Q: What is the target, and where does the binder sit?

A: It is a universal stress protein from Pseudomonadota, or possibly one domain of it. An 80-residue minibinder pairs with its last strand and covers the neighboring helices. All structures and binding outcomes here are computed, not measured.

Q: The target sequence is: MFNHLLLSTDGSELADKALPYTIELAKKFGSKITVCSVIDLYPYIGAIEVMPVGMDQWQDEVRKQANVALQHMSERINAAGLSCDTVVEEDAQAWRGLLAAAEKQGCDAIVIASHGRSGMTSAMLGSQTSRVLSHSKLPVLVVR

The starting binder, our first template, is: QDVEVYLPMTDEQFEEYQALLAKDPELAEKVAPVLVDEDGKPIKYIGAPALEEDPELFEKFGSISYEEYKELEEVLNSVN

The first round puts lysine in place of Gln1, phenylalanine in place of Val3 and tyrosine in place of Ile43. Gln1 has no steady partner, strand residue Val3 meets target Tyr21, Leu141 and Val143, and loop residue Ile43 meets target Ser130, Leu133 and Ser134. Keep or drop?

A: Either way; predicted binding doesn't shift, so the template stays. Phenylalanine loses target Val143 and tyrosine keeps the same partners, so the extra bulk seems to add little.

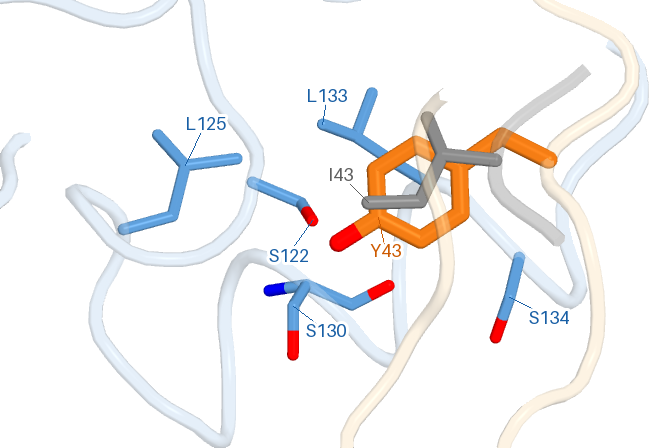
Tyrosine in place of Ile43 near target Ser130, Leu133 and Ser134, with the old side chain gray, the new orange and the target blue. Dashes in these pictures mark polar contacts in a single prediction; a bond that most other predictions lack is treated as absent in the text.

Q: Would ordering arginine in place of Glu4 and isoleucine in place of Leu76 give me a better binder? Strand residue Glu4 salt-bridges target Arg144; helical Leu76 touches target Tyr21, Leu25 and Leu141.

A: No, an equivalent one is predicted. Isoleucine reaches only Tyr21. Arginine faces a like charge but keeps the backbone hydrogen bond to target Val142, which may matter more.

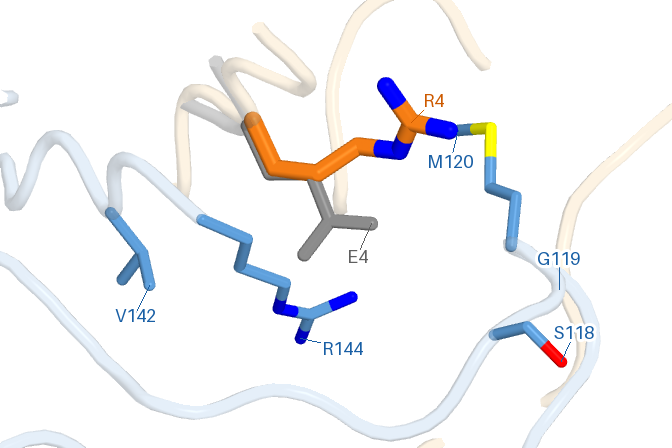
Arginine in place of Glu4, near target Val142 and Arg144.

Q: Does aspartate in place of Glu4, with methionine in place of Leu72, render the binder less effective? Helical Leu72 rests against target Phe2.

A: No; it is modelled as equally effective. Aspartate preserves the salt bridge, and methionine adds target Leu25 and Phe29 without evident benefit.

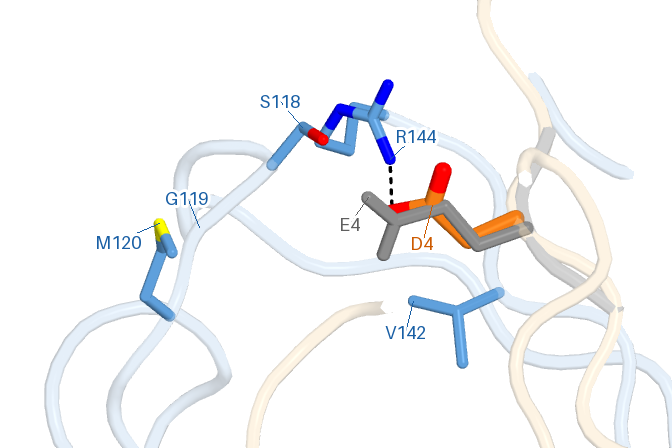
Aspartate in place of Glu4, near target Val142 and Arg144.

Q: Suppose someone put proline in place of Ile43, valine in place of Glu71 and alanine in place of Leu72. Helical Glu71 touches target Phe29. An upgrade?

A: No, more of a wash in the predictions. Proline loses its contacts, while valine adds target Lys28 and alanine adds Phe29, perhaps compensating.

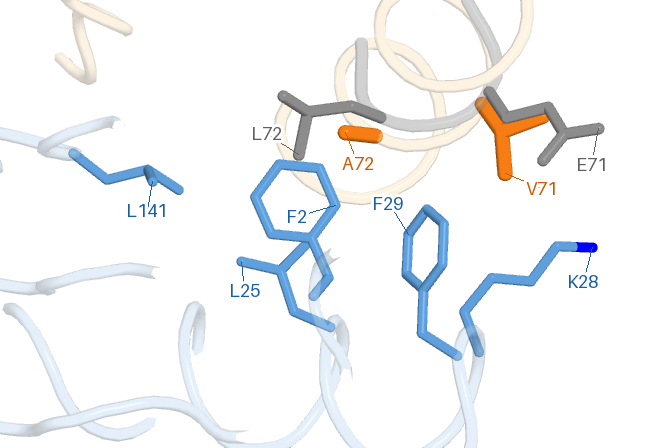
Alanine in place of Leu72 and valine in place of Glu71, near target Phe2, Lys28 and Phe29.

Q: Would leucine in place of Ile43 and phenylalanine in place of Tyr45, a loop residue without steady contacts, strengthen the grip?

A: No, predicted binding stays roughly level. Phenylalanine meets target Leu133, Ser136 and Val140, but leucine loses Ser130 and binder Asp37 loses contacts, possibly an even trade.

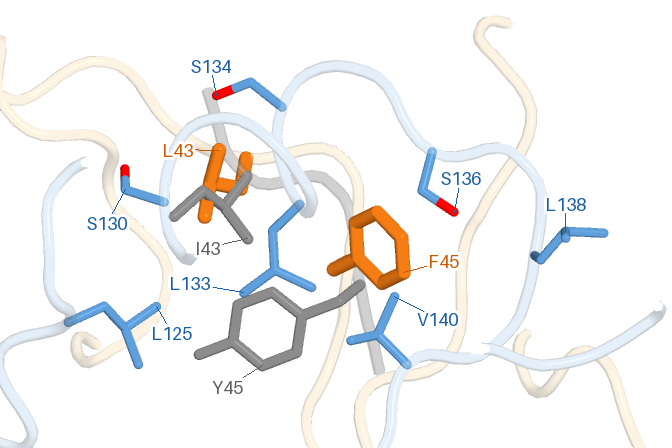
Leucine in place of Ile43 and phenylalanine in place of Tyr45, near target Leu133, Ser134 and Val140.

Q: Next come isoleucine in place of Tyr6, histidine in place of Glu38 and alanine in place of Asp39. Strand residue Tyr6 covers target Leu133, Val140 and Val142; the two loop acids meet target Ser127 and Arg131, respectively. Keep or drop?

A: Drop it; predicted binding suffers. Isoleucine retains the backbone bond to Val140 but covers only Leu133, histidine keeps Ser127, and alanine loses the Arg131 salt bridge. Either loss could contribute.

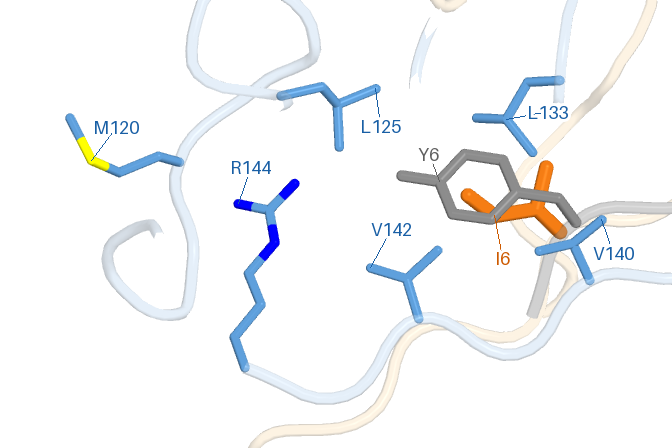
Isoleucine in place of Tyr6, near target Leu133, Val140 and Val142.

Q: Would ordering proline in place of Asp37, leucine in place of Glu38 and lysine in place of Leu72 get me a better binder? Loop residue Asp37 touches target Ser130 and Arg131 and hydrogen-bonds to Ser134.

A: No, a far worse one is predicted. The binder shifts, both new loop residues only graze the target, and lysine trades target Phe2 for Phe29. Nonpolar groups facing polar ones, and a charge among aromatics, may both be mismatched.

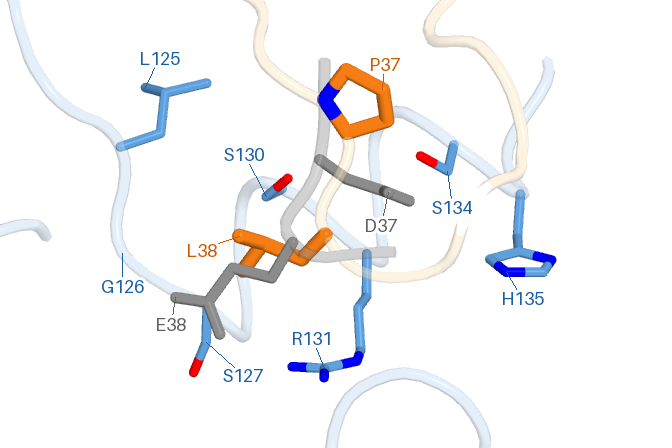
Leucine in place of Glu38 and proline in place of Asp37, near target Ser127, Ser130 and Arg131.

Q: Does threonine in place of Asp37, with histidine in place of Val75, make it less effective? Helical Val75 lies against target Glu24, Leu25 and Lys28.

A: Yes, less effective, as modelled. Histidine loses Leu25, threonine just brushes target Ser134, and binder Asp39 loses its salt bridge, suggesting that both patches loosen.

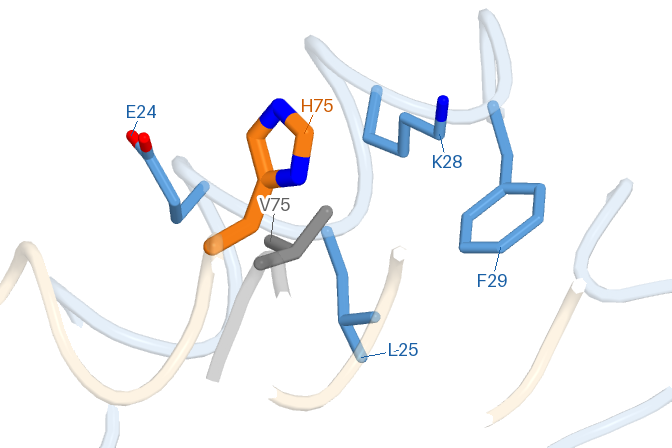
Histidine in place of Val75, near target Glu24, Leu25 and Lys28.

Q: Suppose we put glutamate in place of Asp2, proline in place of Asp37 and tyrosine in place of Leu72. Asp2 bonds backbone to backbone with target Arg144. An upgrade?

A: No, a predicted downgrade. Glutamate keeps that bond and tyrosine spans target Met1, Phe2 and Phe29, but proline disengages and nearby loop contacts vanish, the likeliest cause.

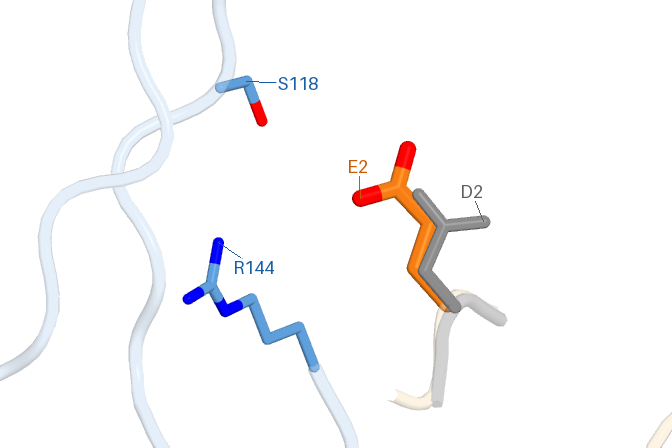
Glutamate in place of Asp2, near target Ser118 and Arg144.

Q: Would phenylalanine in place of Gln1, serine in place of the salt-bridging Asp39 and glutamate in place of Leu76 strengthen the grip?

A: No, computed binding hardly moves. Serine loses the bridge and glutamate only skims target Tyr21. Phenylalanine picks up Tyr21 and Val143, which may offset that.

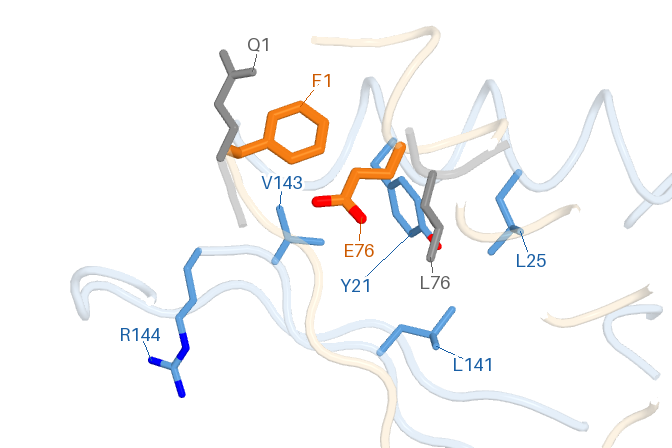
Phenylalanine in place of Gln1 and glutamate in place of Leu76, near target Tyr21, Leu25 and Val143.

Q: Consider threonine in place of Leu35, tyrosine in place of Leu72 and phenylalanine in place of Leu76. Loop residue Leu35 grazes target Met120 and Thr121. Keep or drop?

A: Keep it; predicted binding improves, and this becomes the template. Threonine has no steady partner, tyrosine covers target Met1, Phe2 and Phe29, and phenylalanine retains Tyr21, Leu25 and Leu141. The rings plausibly fill this hydrophobic patch better, though no substitution is isolated.

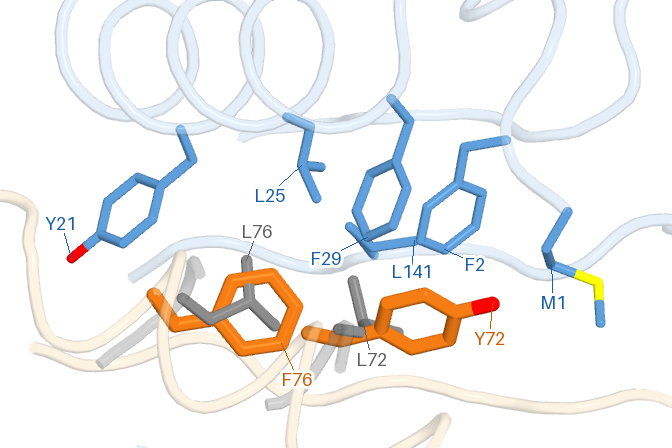
Phenylalanine in place of Leu76 and tyrosine in place of Leu72, near target Phe2, Tyr21, Leu25 and Phe29.

Q: Would ordering threonine in place of Glu71, alanine in place of Val75 and phenylalanine in place of Ser78 improve on that? On this helix, Glu71 now grazes target Phe29, Ser78 grazes target Glu24, and Val75 has its original partners.

A: No, expect a far worse binder. Threonine meets target Lys28 and Phe29, alanine keeps valine's partners, and phenylalanine rests on Glu24. These contacts don't explain the drop.

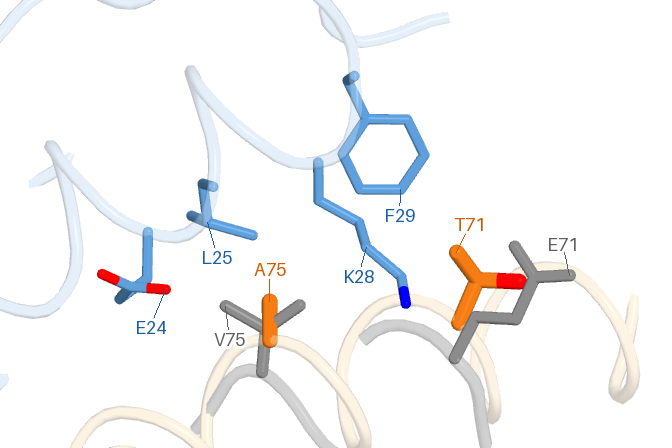
Alanine in place of Val75 and threonine in place of Glu71, near target Leu25, Lys28 and Phe29.

Q: Do tryptophan in place of Asp2, isoleucine in place of Glu4 and glutamate in place of Tyr6 make it less effective? The old residues make backbone bonds to target Arg144, Val142 and Val140.

A: Yes, far less effective in the prediction, which cannot place the binder reliably. No new contacts can be read, though a charge facing Tyr6's hydrophobic partners could be costly.

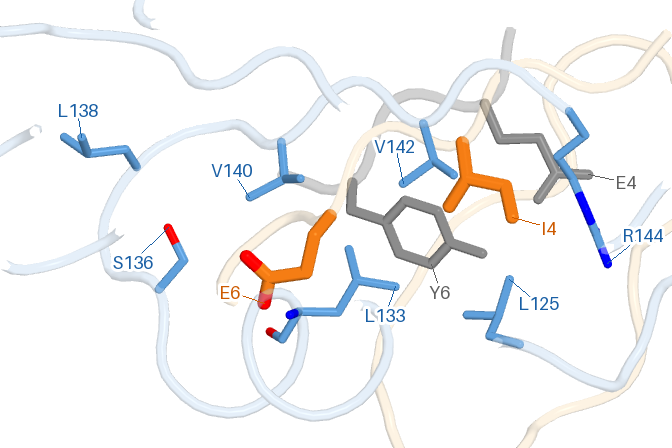
Glutamate in place of Tyr6 and isoleucine in place of Glu4, near target Val140, Val142 and Arg144.

Q: Suppose someone put serine in place of Gln1, which now brushes target Tyr21, and lysine in place of Val36, a loop residue with no steady partner. An upgrade?

A: Yes, a predicted upgrade, and both enter the template. Neither new residue steadily touches the target, so their contacts offer no explanation.

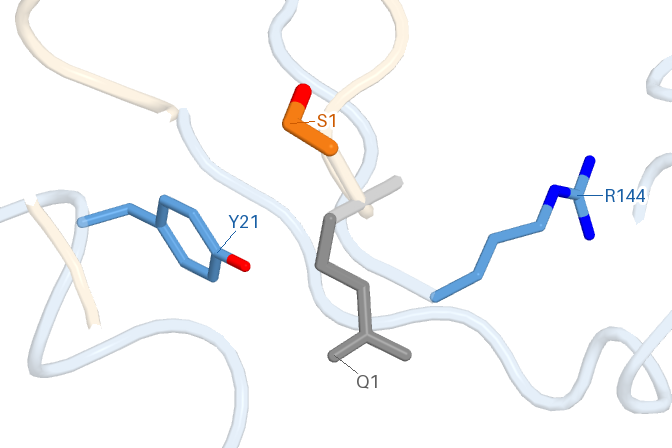
Serine in place of Gln1, near target Tyr21 and Arg144.

Q: Would phenylalanine in place of Tyr45, aspartate in place of Ser65 and leucine in place of Phe76 strengthen the grip? Tyr45 now hydrogen-bonds to target Ser136 and Leu138; loop residue Ser65 lacks steady contacts.

A: No, the modelled grip weakens. Phenylalanine keeps the packing but, lacking a hydroxyl, loses those bonds. Aspartate stays unengaged, and leucine keeps the same partners. The missing hydroxyl or the smaller side chain at 76 may be responsible.

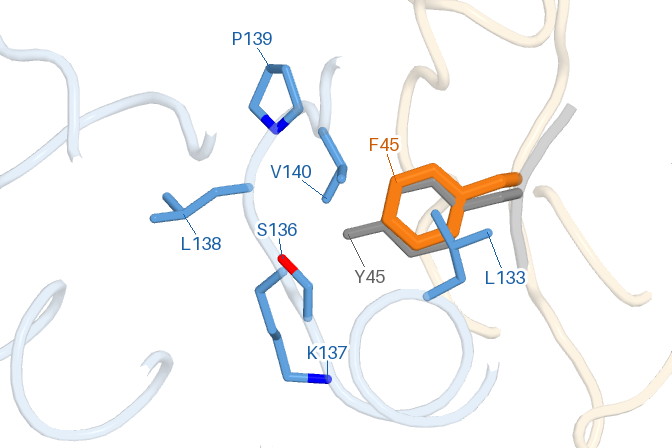
Phenylalanine in place of Tyr45, near target Leu133, Ser136 and Leu138.

Q: Take valine in place of Glu4, leucine in place of Glu38 and methionine in place of Tyr72. The glutamates salt-bridge target Arg144 and Arg131, respectively. Keep or drop?

A: Drop it; computed binding suffers. Methionine trades target Met1 for Leu25 and Leu141, and both bridges disappear, so the lost charges or the lost ring could matter.

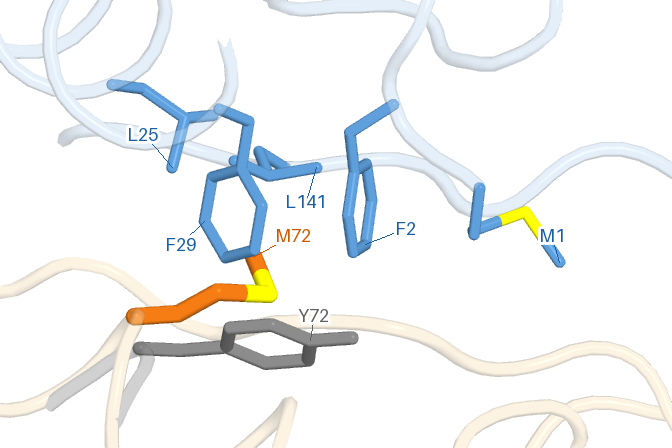
Methionine in place of Tyr72, near target Phe2, Leu25 and Phe29.

Q: Would ordering leucine in place of Glu4 and phenylalanine in place of Tyr72, which covers target Met1, Phe2 and Phe29, give me a better binder?

A: No, a far worse one is predicted. Leucine keeps the backbone bond but loses the salt bridge, while phenylalanine trades Met1 for Leu25. Binder Glu38 and Glu71 also lose salt bridges, which may compound the damage.

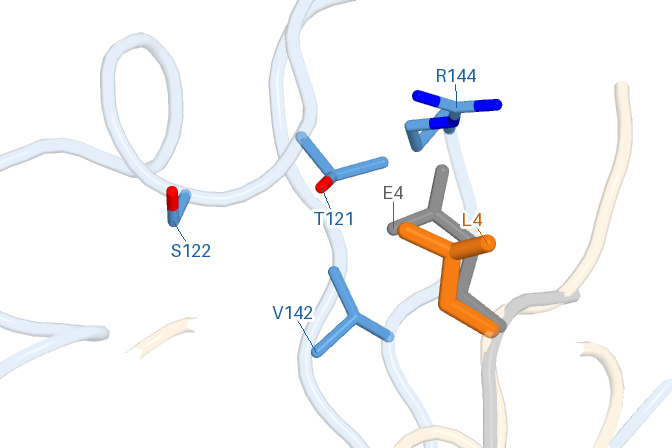
Leucine in place of Glu4, near target Ser122, Val142 and Arg144.

Q: Which design comes out best?

A: The one carrying Ser1, Thr35, Lys36, Tyr72 and Phe76. It has a confidently modelled interface and is predicted to bind far better than the start: SDVEVYLPMTDEQFEEYQALLAKDPELAEKVAPVTKDEDGKPIKYIGAPALEEDPELFEKFGSISYEEYKEYEEVFNSVN

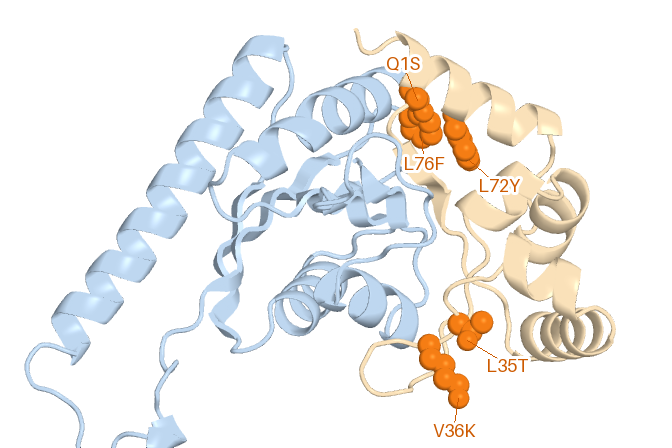
The final complex, with the target pale blue, the binder pale orange and side chains that differ from the start as orange spheres.

Q: So what does this target want from a binder?

A: The predictions favor backbone pairing of binder positions 2, 4 and 6 with target Arg144, Val142 and Val140. They favor tyrosine at 6 for hydrophobic cover, and at 45, where it also hydrogen-bonds to the target's loop. Position 4 tolerates either charge, but every variant with a hydrophobic residue there fares worse.

On the binder's helix, they favor Tyr72, Val75 and Phe76 against the patch around target Phe2, Tyr21, Leu25 and Phe29. In its loop, acids at 37 to 39 suit target Arg131 and the nearby serines, although Asp39 appears replaceable.

They argue against replacing binder Tyr6, Asp37 or Val75, or putting leucine at 38. Because the substitutions come in groups, each of these preferences remains an inference.